Designing an antibody Fv against an Xre-family prophage protein

The target is an Xre-family prophage protein from Lactiplantibacillus plantarum: MAKNTAMIIAENIRIQMAINNIHVTDMANNIGISRNTITNLKSGRMKMIQIRTLENVANYFEITVGELVTEHHLGVS

The starting Fv, numbered sequentially along each chain, is: VH: EVQLVESGGGLVQPGGSLRLSCAASGFTFDMYAMSWVRQAPGKGLEWVSVIYVGGNTYYADSVKGRFTISRHNSKNTLYLQMNSLRAEDTAVYYCARTRFTFRVWGQGTTVTVSS VL: DIVMTQSPSFLSASVGDRVTITCRASQGIAIKRLAWYQQKPGKAPKLLIYATSNLESGVPSRFSGSGSGTEFTLTISSLQPEDFATYYCQQGDSGGSWTFGQGTKLEIK

The two are predicted to dock like this:
Amino acid sequence: MAKNTAMIIAENIRIQMAINNIHVTDMANNIGISRNTITNLKSGRMKMIQIRTLENVANYFEITVGELVTEHHLGVS
Amino acid sequence: EVQLVESGGGLVQPGGSLRLSCAASGFTFDMYAMSWVRQAPGKGLEWVSVIYVGGNTYYADSVKGRFTISRHNSKNTLYLQMNSLRAEDTAVYYCARTRFTFRVWGQGTTVTVSS
Amino acid sequence: DIVMTQSPSFLSASVGDRVTITCRASQGIAIKRLAWYQQKPGKAPKLLIYATSNLESGVPSRFSGSGSGTEFTLTISSLQPEDFATYYCQQGDSGGSWTFGQGTKLEIK
């Protein structure tokens, strides 16, 4: 069953946060986006995402935007 | 092609000030966190400060309140303002492109704090 | 801050030897946060290994890294003359802090 892109991004963000012990506050402060935006991103509730936001999130986790938007399993990427 | 070049090092008296610059090229500067890392003569590496993509800054305890990291994204330049300098600040100062690790380093600029 | 402790601090070995440098963290760290650097006299450090075991582009395959939790290792499988250097482990981005081990100076006999 295929997930939509917002759900894939959300799952990948949650995985990266868990692996690296990163909290919503850490991301907000270090990327410069609101806590609410991060909460919506990690829950899959974002209907529109700026390309710049995706780039900044991917860069923070040291992954590509392609990896961020592609369905993965833990330890596969 | 990816390159970091530090400048602004020199000899300064204790209590003095100095401003370091780091010119970046070959990558999209505003997409990366940037750090200063220093190395005192004959000693190991010490992380000094980071500035993140969103502008948040963090400092090693040894420099808090005395050093200020900043960046000018449209000029691809990183800065370190060093105030109230002490002899123990004597080191080679490196600029480094930062994520969880420091993948790209400059060649360093030497700061000597001596009477 | 997380303290990184390397052993040994100094190592003398012959060309062809297998050498292992260890790094111990004062608390557990995620694999992604651990790196190894090589520094030759008068030069900037060079990234060798990132995320505990991933070889940086252009680094010879005789270098490898492993570990988890609080214990990490850098191994050189067959020491070469150009491997004379000081080696540092590093943990990164723990609450906006990066810390290095004290270094291991490797001399070639």

All structures and binding outcomes here are computational predictions, and none has been measured.

With heavy-chain D30W and G54I, predicted affinity sinks far below that of the starting design. Asp30, in CDR-H1, forms a salt bridge with target Arg52, while Gly54, in CDR-H2, grazes target Gly32. The variant has no reliable pose, so either the lost charge or the added bulk could be responsible.

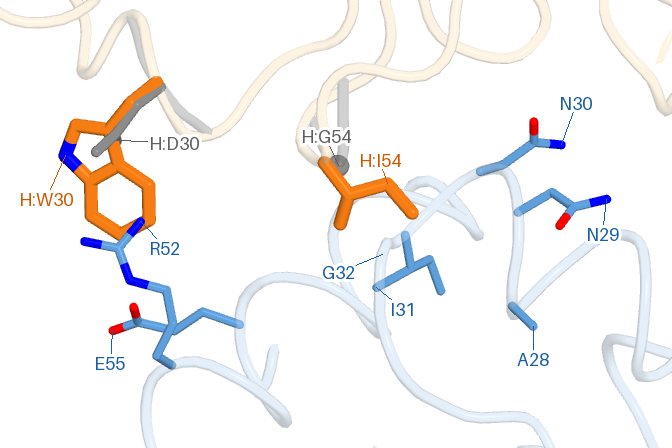
Heavy-chain D30W and G54I laid onto the earlier pose near target Arg52 and Gly32, with old side chains gray, new ones orange and target residues blue. The close-ups each come from a single predicted structure, whose polar contacts are dashed; the text goes by what most predictions agree on, which may be fewer bonds.

Light-chain D93E leaves the predicted hold on the target neither tighter nor looser. This CDR-L3 position makes no lasting contact as either aspartate or glutamate, and the starting design remains the running best.

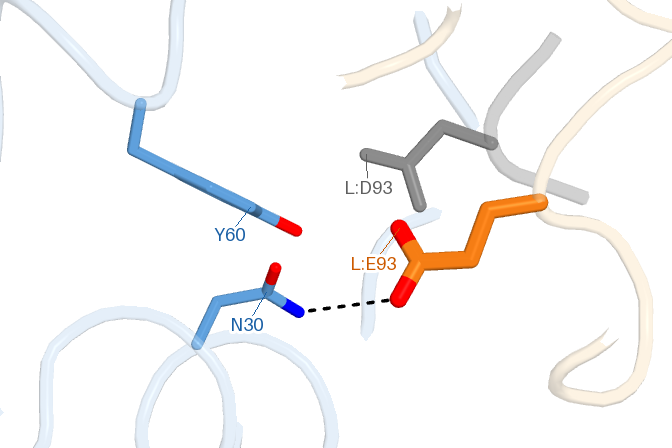
Light-chain D93E with target Asn30 and Tyr60.

Engineered into the running best, heavy-chain R99G tightens predicted binding and is carried forward. Arg99, in CDR-H3, hydrogen-bonds to target Asn59 and lies against Glu62, whereas glycine makes no consistent contact. Losing contacts does not explain a gain; perhaps removing the long side chain lets the loop settle more comfortably.

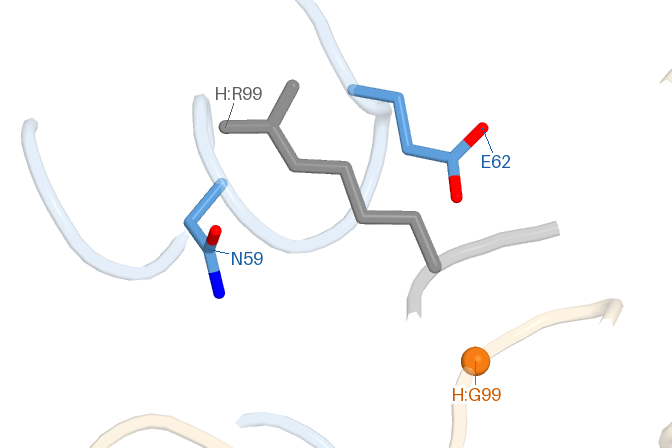
Heavy-chain R99G with target Asn59 and Glu62.

Introduce heavy-chain M31G with light-chain K32R and predicted binding declines, so neither is kept. Met31, in CDR-H1, rests against target Glu55 and Asn59 and hydrogen-bonds to Asn59 through its backbone. Glycine only skims this helix and loses the bond. Arg32, in CDR-L1, keeps the lysine's contact with target Asn20 and adds a hydrogen bond to the Phe61 backbone. The heavy-chain loss looks the likelier cause, though the mutations are not separated.

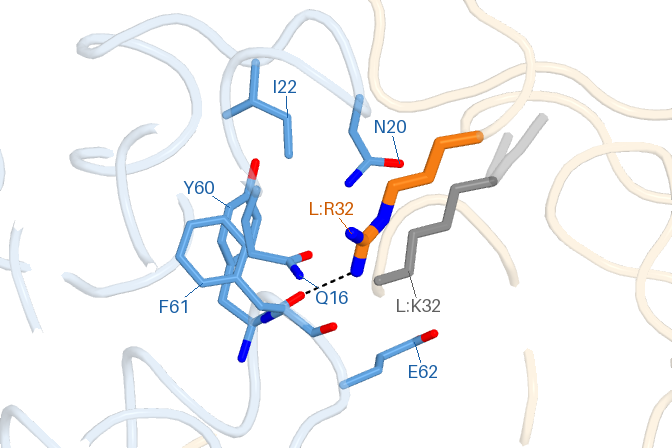
Light-chain K32R with target Asn20 and Phe61.

The heavy-chain F100I variant's affinity probably falls below the running best. Phe100, in CDR-H3, lies against target Ile22. Isoleucine gives up that hydrophobic contact, and its backbone and that of neighboring Thr101 hydrogen-bond to target Glu62 instead. In this setting the exchange appears not to pay, and phenylalanine stays.

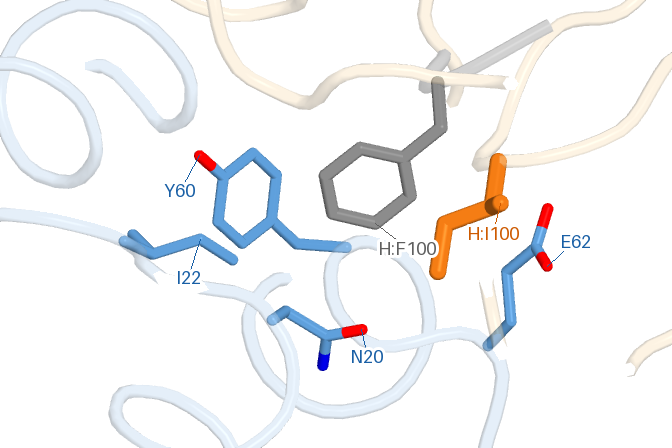
Heavy-chain F100I with target Ile22 and Glu62.

Pairing light-chain K32R with G96K gives a tighter predicted hold, and both join the running best. Arg32 lies against target Ile19, where the lysine met Asn20. In CDR-L3, Lys96 forms a salt bridge with target Asp26, where glycine offered no contact. Heavy-chain Tyr52 gains contact with target Tyr60 and heavy-chain Tyr58 hydrogen-bonds to target Asn30, while heavy-chain Phe100 leaves Ile22. The new charge pair is an attractive explanation, but neither mutation is tested alone.

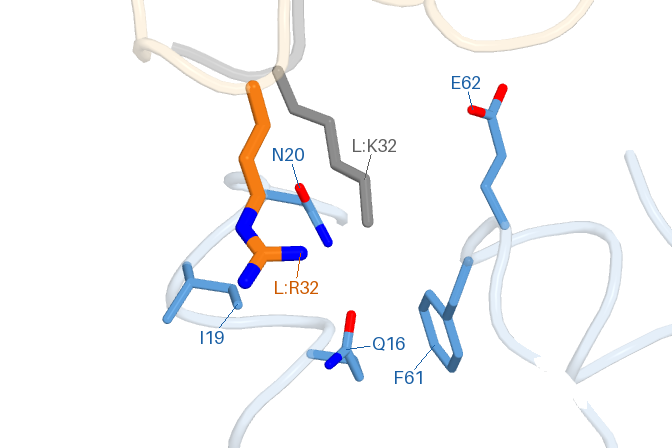
Light-chain K32R with target Ile19 and Asn20.

Built in together, heavy-chain D30V and F100Y and light-chain R32I greatly loosen predicted binding and are dropped. Valine cannot keep Asp30's salt bridge with target Arg52. Tyrosine adds a hydroxyl to a ring that by now sits against target Asn20, Phe61 and Glu62, and isoleucine shortens and neutralizes the side chain beside target Ile19. No dependable pose emerges to apportion the blame.

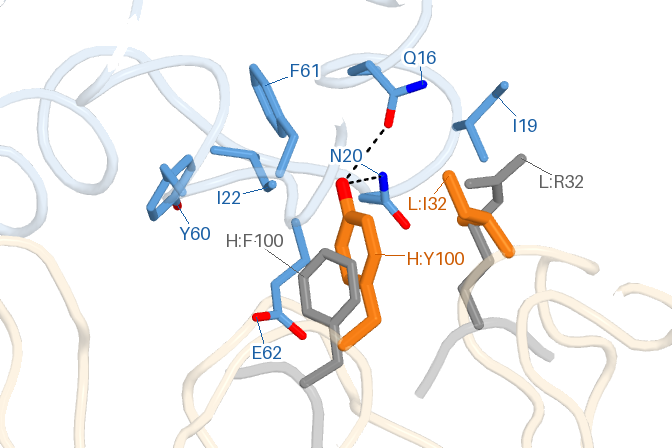
Heavy-chain F100Y and light-chain R32I with target Ile19, Asn20, Phe61 and Glu62.

Introduce light-chain A30V and predicted binding improves, making this the running best. Alanine at this CDR-L1 position has no regular contact, and valine just brushes target Ile19 and Asn21. Heavy-chain Arg103 also gains a salt bridge with target Glu62, so the benefit may come from a small shift in how the Fv sits.

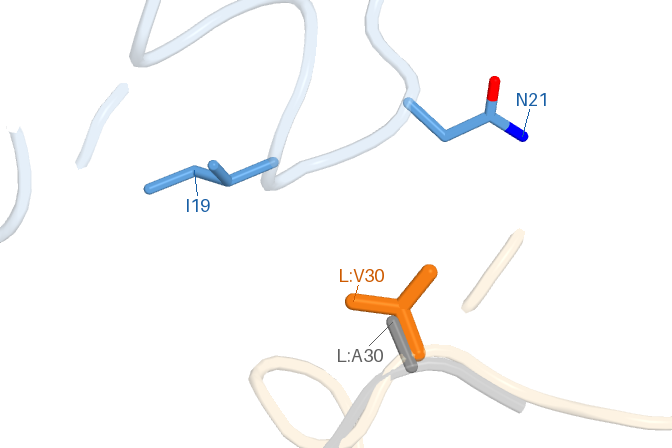
Light-chain A30V with target Ile19 and Asn21.

With heavy-chain M31L and G54L, affinity probably drops far below the running best, and the pair is discarded. Leu31 keeps contact with target Glu55 but loses the backbone hydrogen bond to Asn59. Leu54 leans on target Gly32, giving up glycine's backbone-to-backbone bond with Asn30. Nearby, heavy-chain Tyr52, Val53 and Asn56 lose contacts with target Tyr60, Ile31 and Asn30, respectively, and new light-chain contacts with target Asn20 and Asn21 do not make up for it. A side chain at 54 may push CDR-H2 out of place.

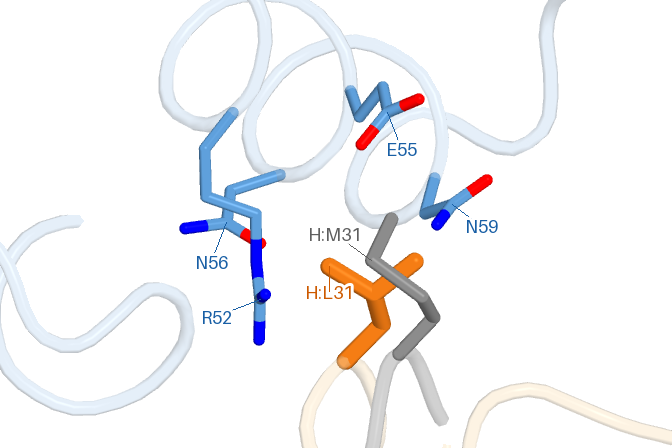
Heavy-chain M31L with target Glu55 and Asn59.

Heavy-chain M31G with T101S makes the predicted hold neither tighter nor looser, and neither is adopted. Gly31 loses contact with target Glu55 but this time keeps the backbone bond to Asn59. Ser101 grazes target Glu62 just as threonine does, and heavy-chain Val53 leaves target Ile31. The backbone bond at 31 may therefore matter more than the methionine side chain.

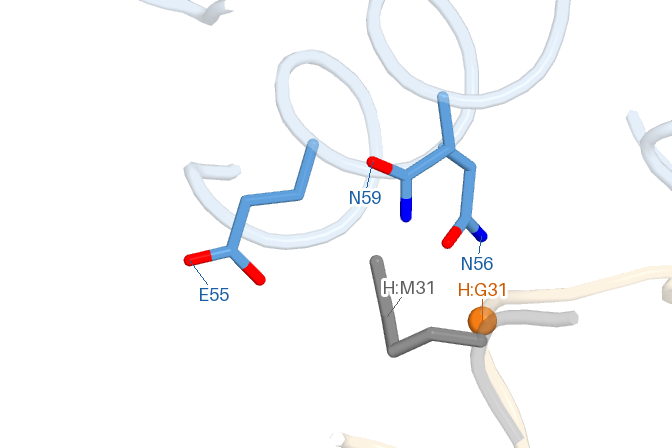
Heavy-chain M31G with target Glu55, Asn56 and Asn59.

Engineered in together, heavy-chain M31L and F100I and light-chain V30T tighten predicted binding, and all three are carried forward. Leu31 keeps the backbone bond to target Asn59 and extends its contact from Glu55 to Arg52 and Asn56, while heavy-chain Tyr32 gains a hydrogen bond to Asn59. Ile100 gives up target Asn20 and Phe61 but holds on to Glu62, which heavy-chain Thr101 now binds through backbone and side chain. Thr30 merely brushes target Ile19.

No single mutation can take the credit. F100I was unfavorable alone, but then it cost an Ile22 contact that this running best has already lost. M31L, for its part, now comes without a bulky residue at heavy-chain 54.

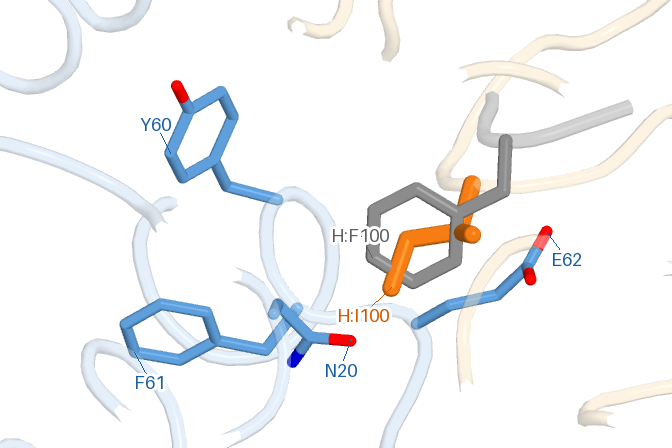
Heavy-chain F100I with target Asn20, Phe61 and Glu62.

Introduce light-chain D93E into this running best and predicted binding declines steeply, so aspartate stays. Neither residue has a lasting target contact, yet heavy-chain Leu31 and Tyr32 lose their hydrogen bonds to target Asn59, and heavy-chain Val53 leaves target Ile31. A mutation that was neutral earlier now seems to disturb the pose from a distance, by a route the contacts do not reveal.

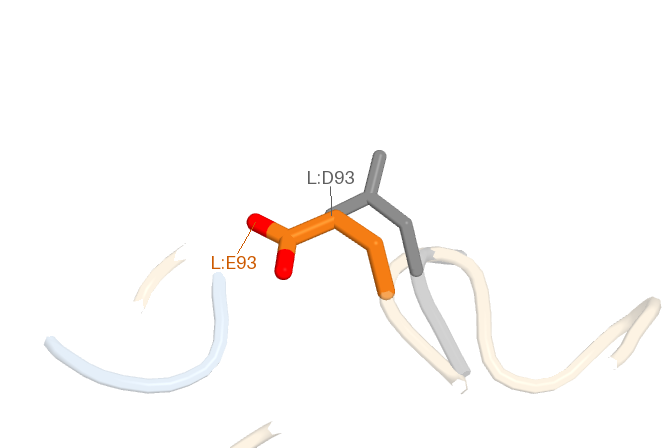
Light-chain D93E, with no target residue close enough to draw.

The variant combining heavy-chain F102L with light-chain T30V and D93E probably sinks far below the running best in affinity and is set aside. Position 102, in CDR-H3, stays clear of the target. The light chain gains contacts: Val30 lies against target Asn20 and Asn21, Glu93 hydrogen-bonds to Asn21, and Ser94 reaches target Ile22 and Asp26. But heavy-chain Leu31 leaves target Asn56, and the CDR-H1 bonds to Asn59 disappear again, which seems to be the costlier side of the trade.

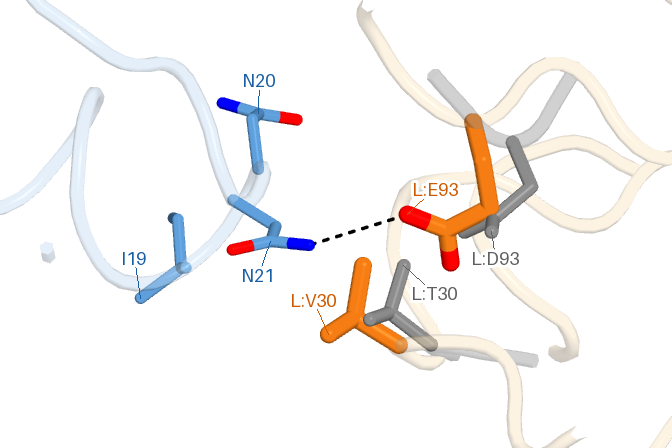
Light-chain T30V and D93E with target Ile19, Asn20 and Asn21.

Light-chain S94G loosens the predicted hold and is not kept. Serine in this CDR-L3 position has no steady partner, whereas glycine makes a backbone-to-backbone hydrogen bond with target Asn20. Other contacts form at target Ile19 and Asn30, but heavy-chain Leu31 leaves target Asn56, and heavy-chain Tyr32 and Val53 lose their bonds to target Asn59 and Asn30. A more flexible loop may let the Fv shift at the heavy chain's expense.

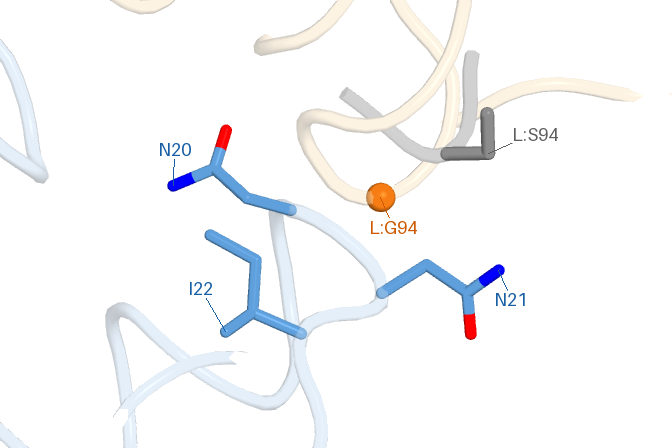
Light-chain S94G with target Asn20, Asn21 and Ile22.

Added to the running best, light-chain T30V and D93E greatly loosen predicted binding and are dropped. Val30 grazes target Ile19 as threonine does, and Glu93 only just reaches Asn21. Heavy-chain Leu31, Tyr32 and Val53 lose contacts with target Asn56, Asn59 and Ile31, respectively. Since D93E alone causes a comparable fall, the valine need not be at fault.

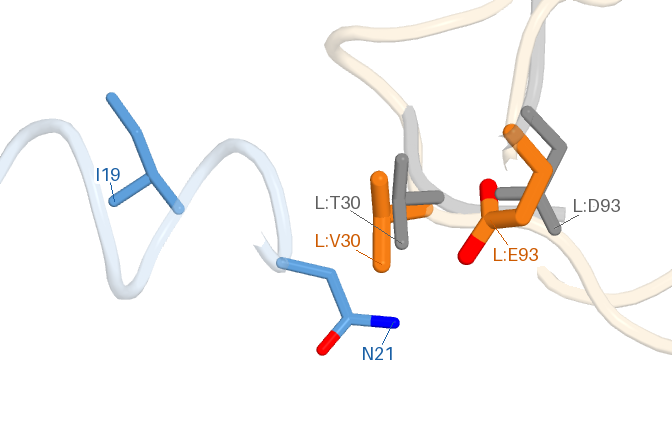
Light-chain T30V and D93E with target Ile19 and Asn21.

Introduce heavy-chain F102L alone and predicted binding declines sharply, so Phe102 stays. Neither side chain engages the target, but neighboring Arg103 loses its packing against target Glu62, while light-chain Arg32 gains a hydrogen bond to target Gln16. The aromatic ring may support CDR-H3 from within the antibody.

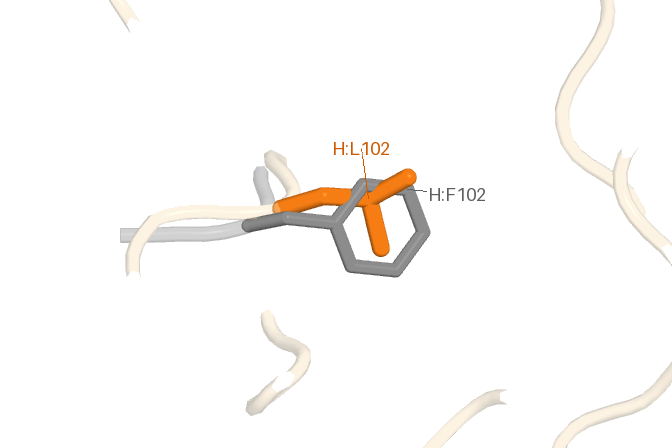
Heavy-chain F102L, with no target residue close enough to draw.

With heavy-chain N56E and light-chain R33Q, affinity probably falls far below the running best, and neither is retained. Asn56, in CDR-H2, rests against target Asn29 and hydrogen-bonds to Asn30, while Arg33, in CDR-L1, bonds to the backbone of target Asn20. Glutamate cannot donate a hydrogen bond as asparagine can, and glutamine lacks arginine's reach and charge. Without a credible pose, either could account for the loss.

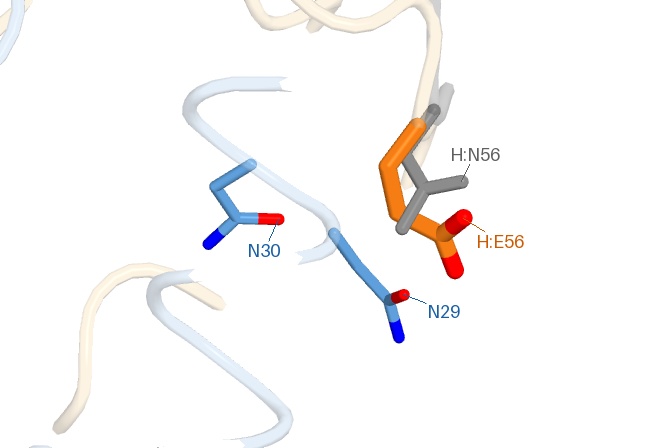
Heavy-chain N56E with target Asn29 and Asn30.

Heavy-chain T28Y leaves the predicted hold about level and is not adopted. Thr28, in CDR-H1, grazes target Arg52, and tyrosine finds no stable contact. Light-chain Arg32 gains a bond to target Gln16 as heavy-chain Leu31 leaves target Asn56. Position 28 seems too peripheral for the larger ring to help.

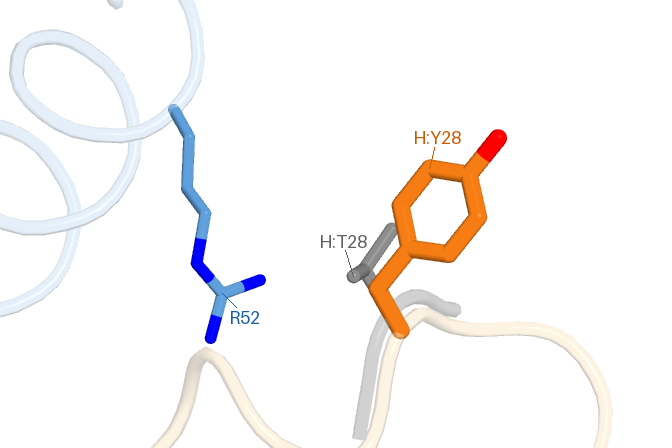
Heavy-chain T28Y with target Arg52.

The best design overall carries heavy-chain M31L, R99G and F100I and light-chain A30T, K32R and G96K. It has a confidently modelled interface and is predicted to bind far better than the starting Fv: VH: EVQLVESGGGLVQPGGSLRLSCAASGFTFDLYAMSWVRQAPGKGLEWVSVIYVGGNTYYADSVKGRFTISRHNSKNTLYLQMNSLRAEDTAVYYCARTGITFRVWGQGTTVTVSS VL: DIVMTQSPSFLSASVGDRVTITCRASQGITIRRLAWYQQKPGKAPKLLIYATSNLESGVPSRFSGSGSGTEFTLTISSLQPEDFATYYCQQGDSGKSWTFGQGTKLEIK

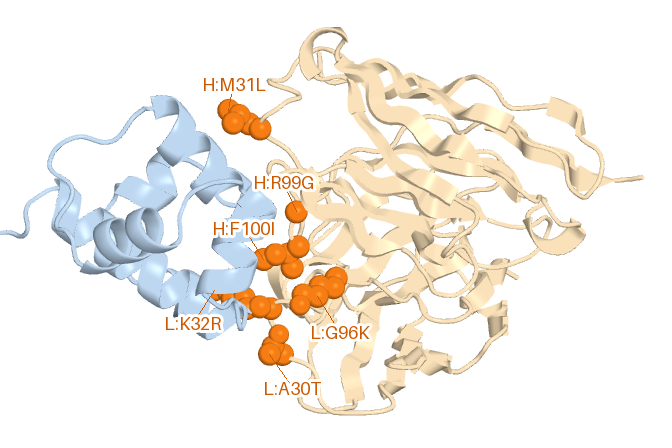
The whole final complex, with the target pale blue, the binder pale orange and side chains that differ from the start shown as orange spheres.

The predictions favor a largely polar interface carried chiefly by the heavy chain. Along the target helix from Arg52 to Asn59, they favor an acid at heavy-chain 30 facing Arg52, and Leu31 and Tyr32 placed to hydrogen-bond to Asn59. Leucine fits at 31, though keeping the backbone bond appears to matter more than the side chain. Around target Asn30, they favor heavy-chain Tyr52, the backbones of Val53 and Gly54, and the hydrogen-bonding side chains of Asn56 and Tyr58. Target Glu62 suits a CDR-H3 with glycine at 99, backbone bonds from Ile100 and Thr101, a hydroxyl at 101 and a positive charge at 103. On the light chain, basic residues are favored: Lys96 opposite target Asp26, Arg32 beside Ile19 and the Gly75 backbone, and Arg33 at the Asn20 backbone.

The predictions discourage hydrophobic replacements for heavy-chain Asp30 and bulk at Gly54, although these were only tried alongside other mutations. They also favor keeping heavy-chain Phe102 and light-chain Asp93 and Ser94 in the best design, even though none steadily touches the target. Above all, they argue against buying new light-chain contacts at the cost of the heavy chain's hydrogen bonds to target Asn59 and Asn30.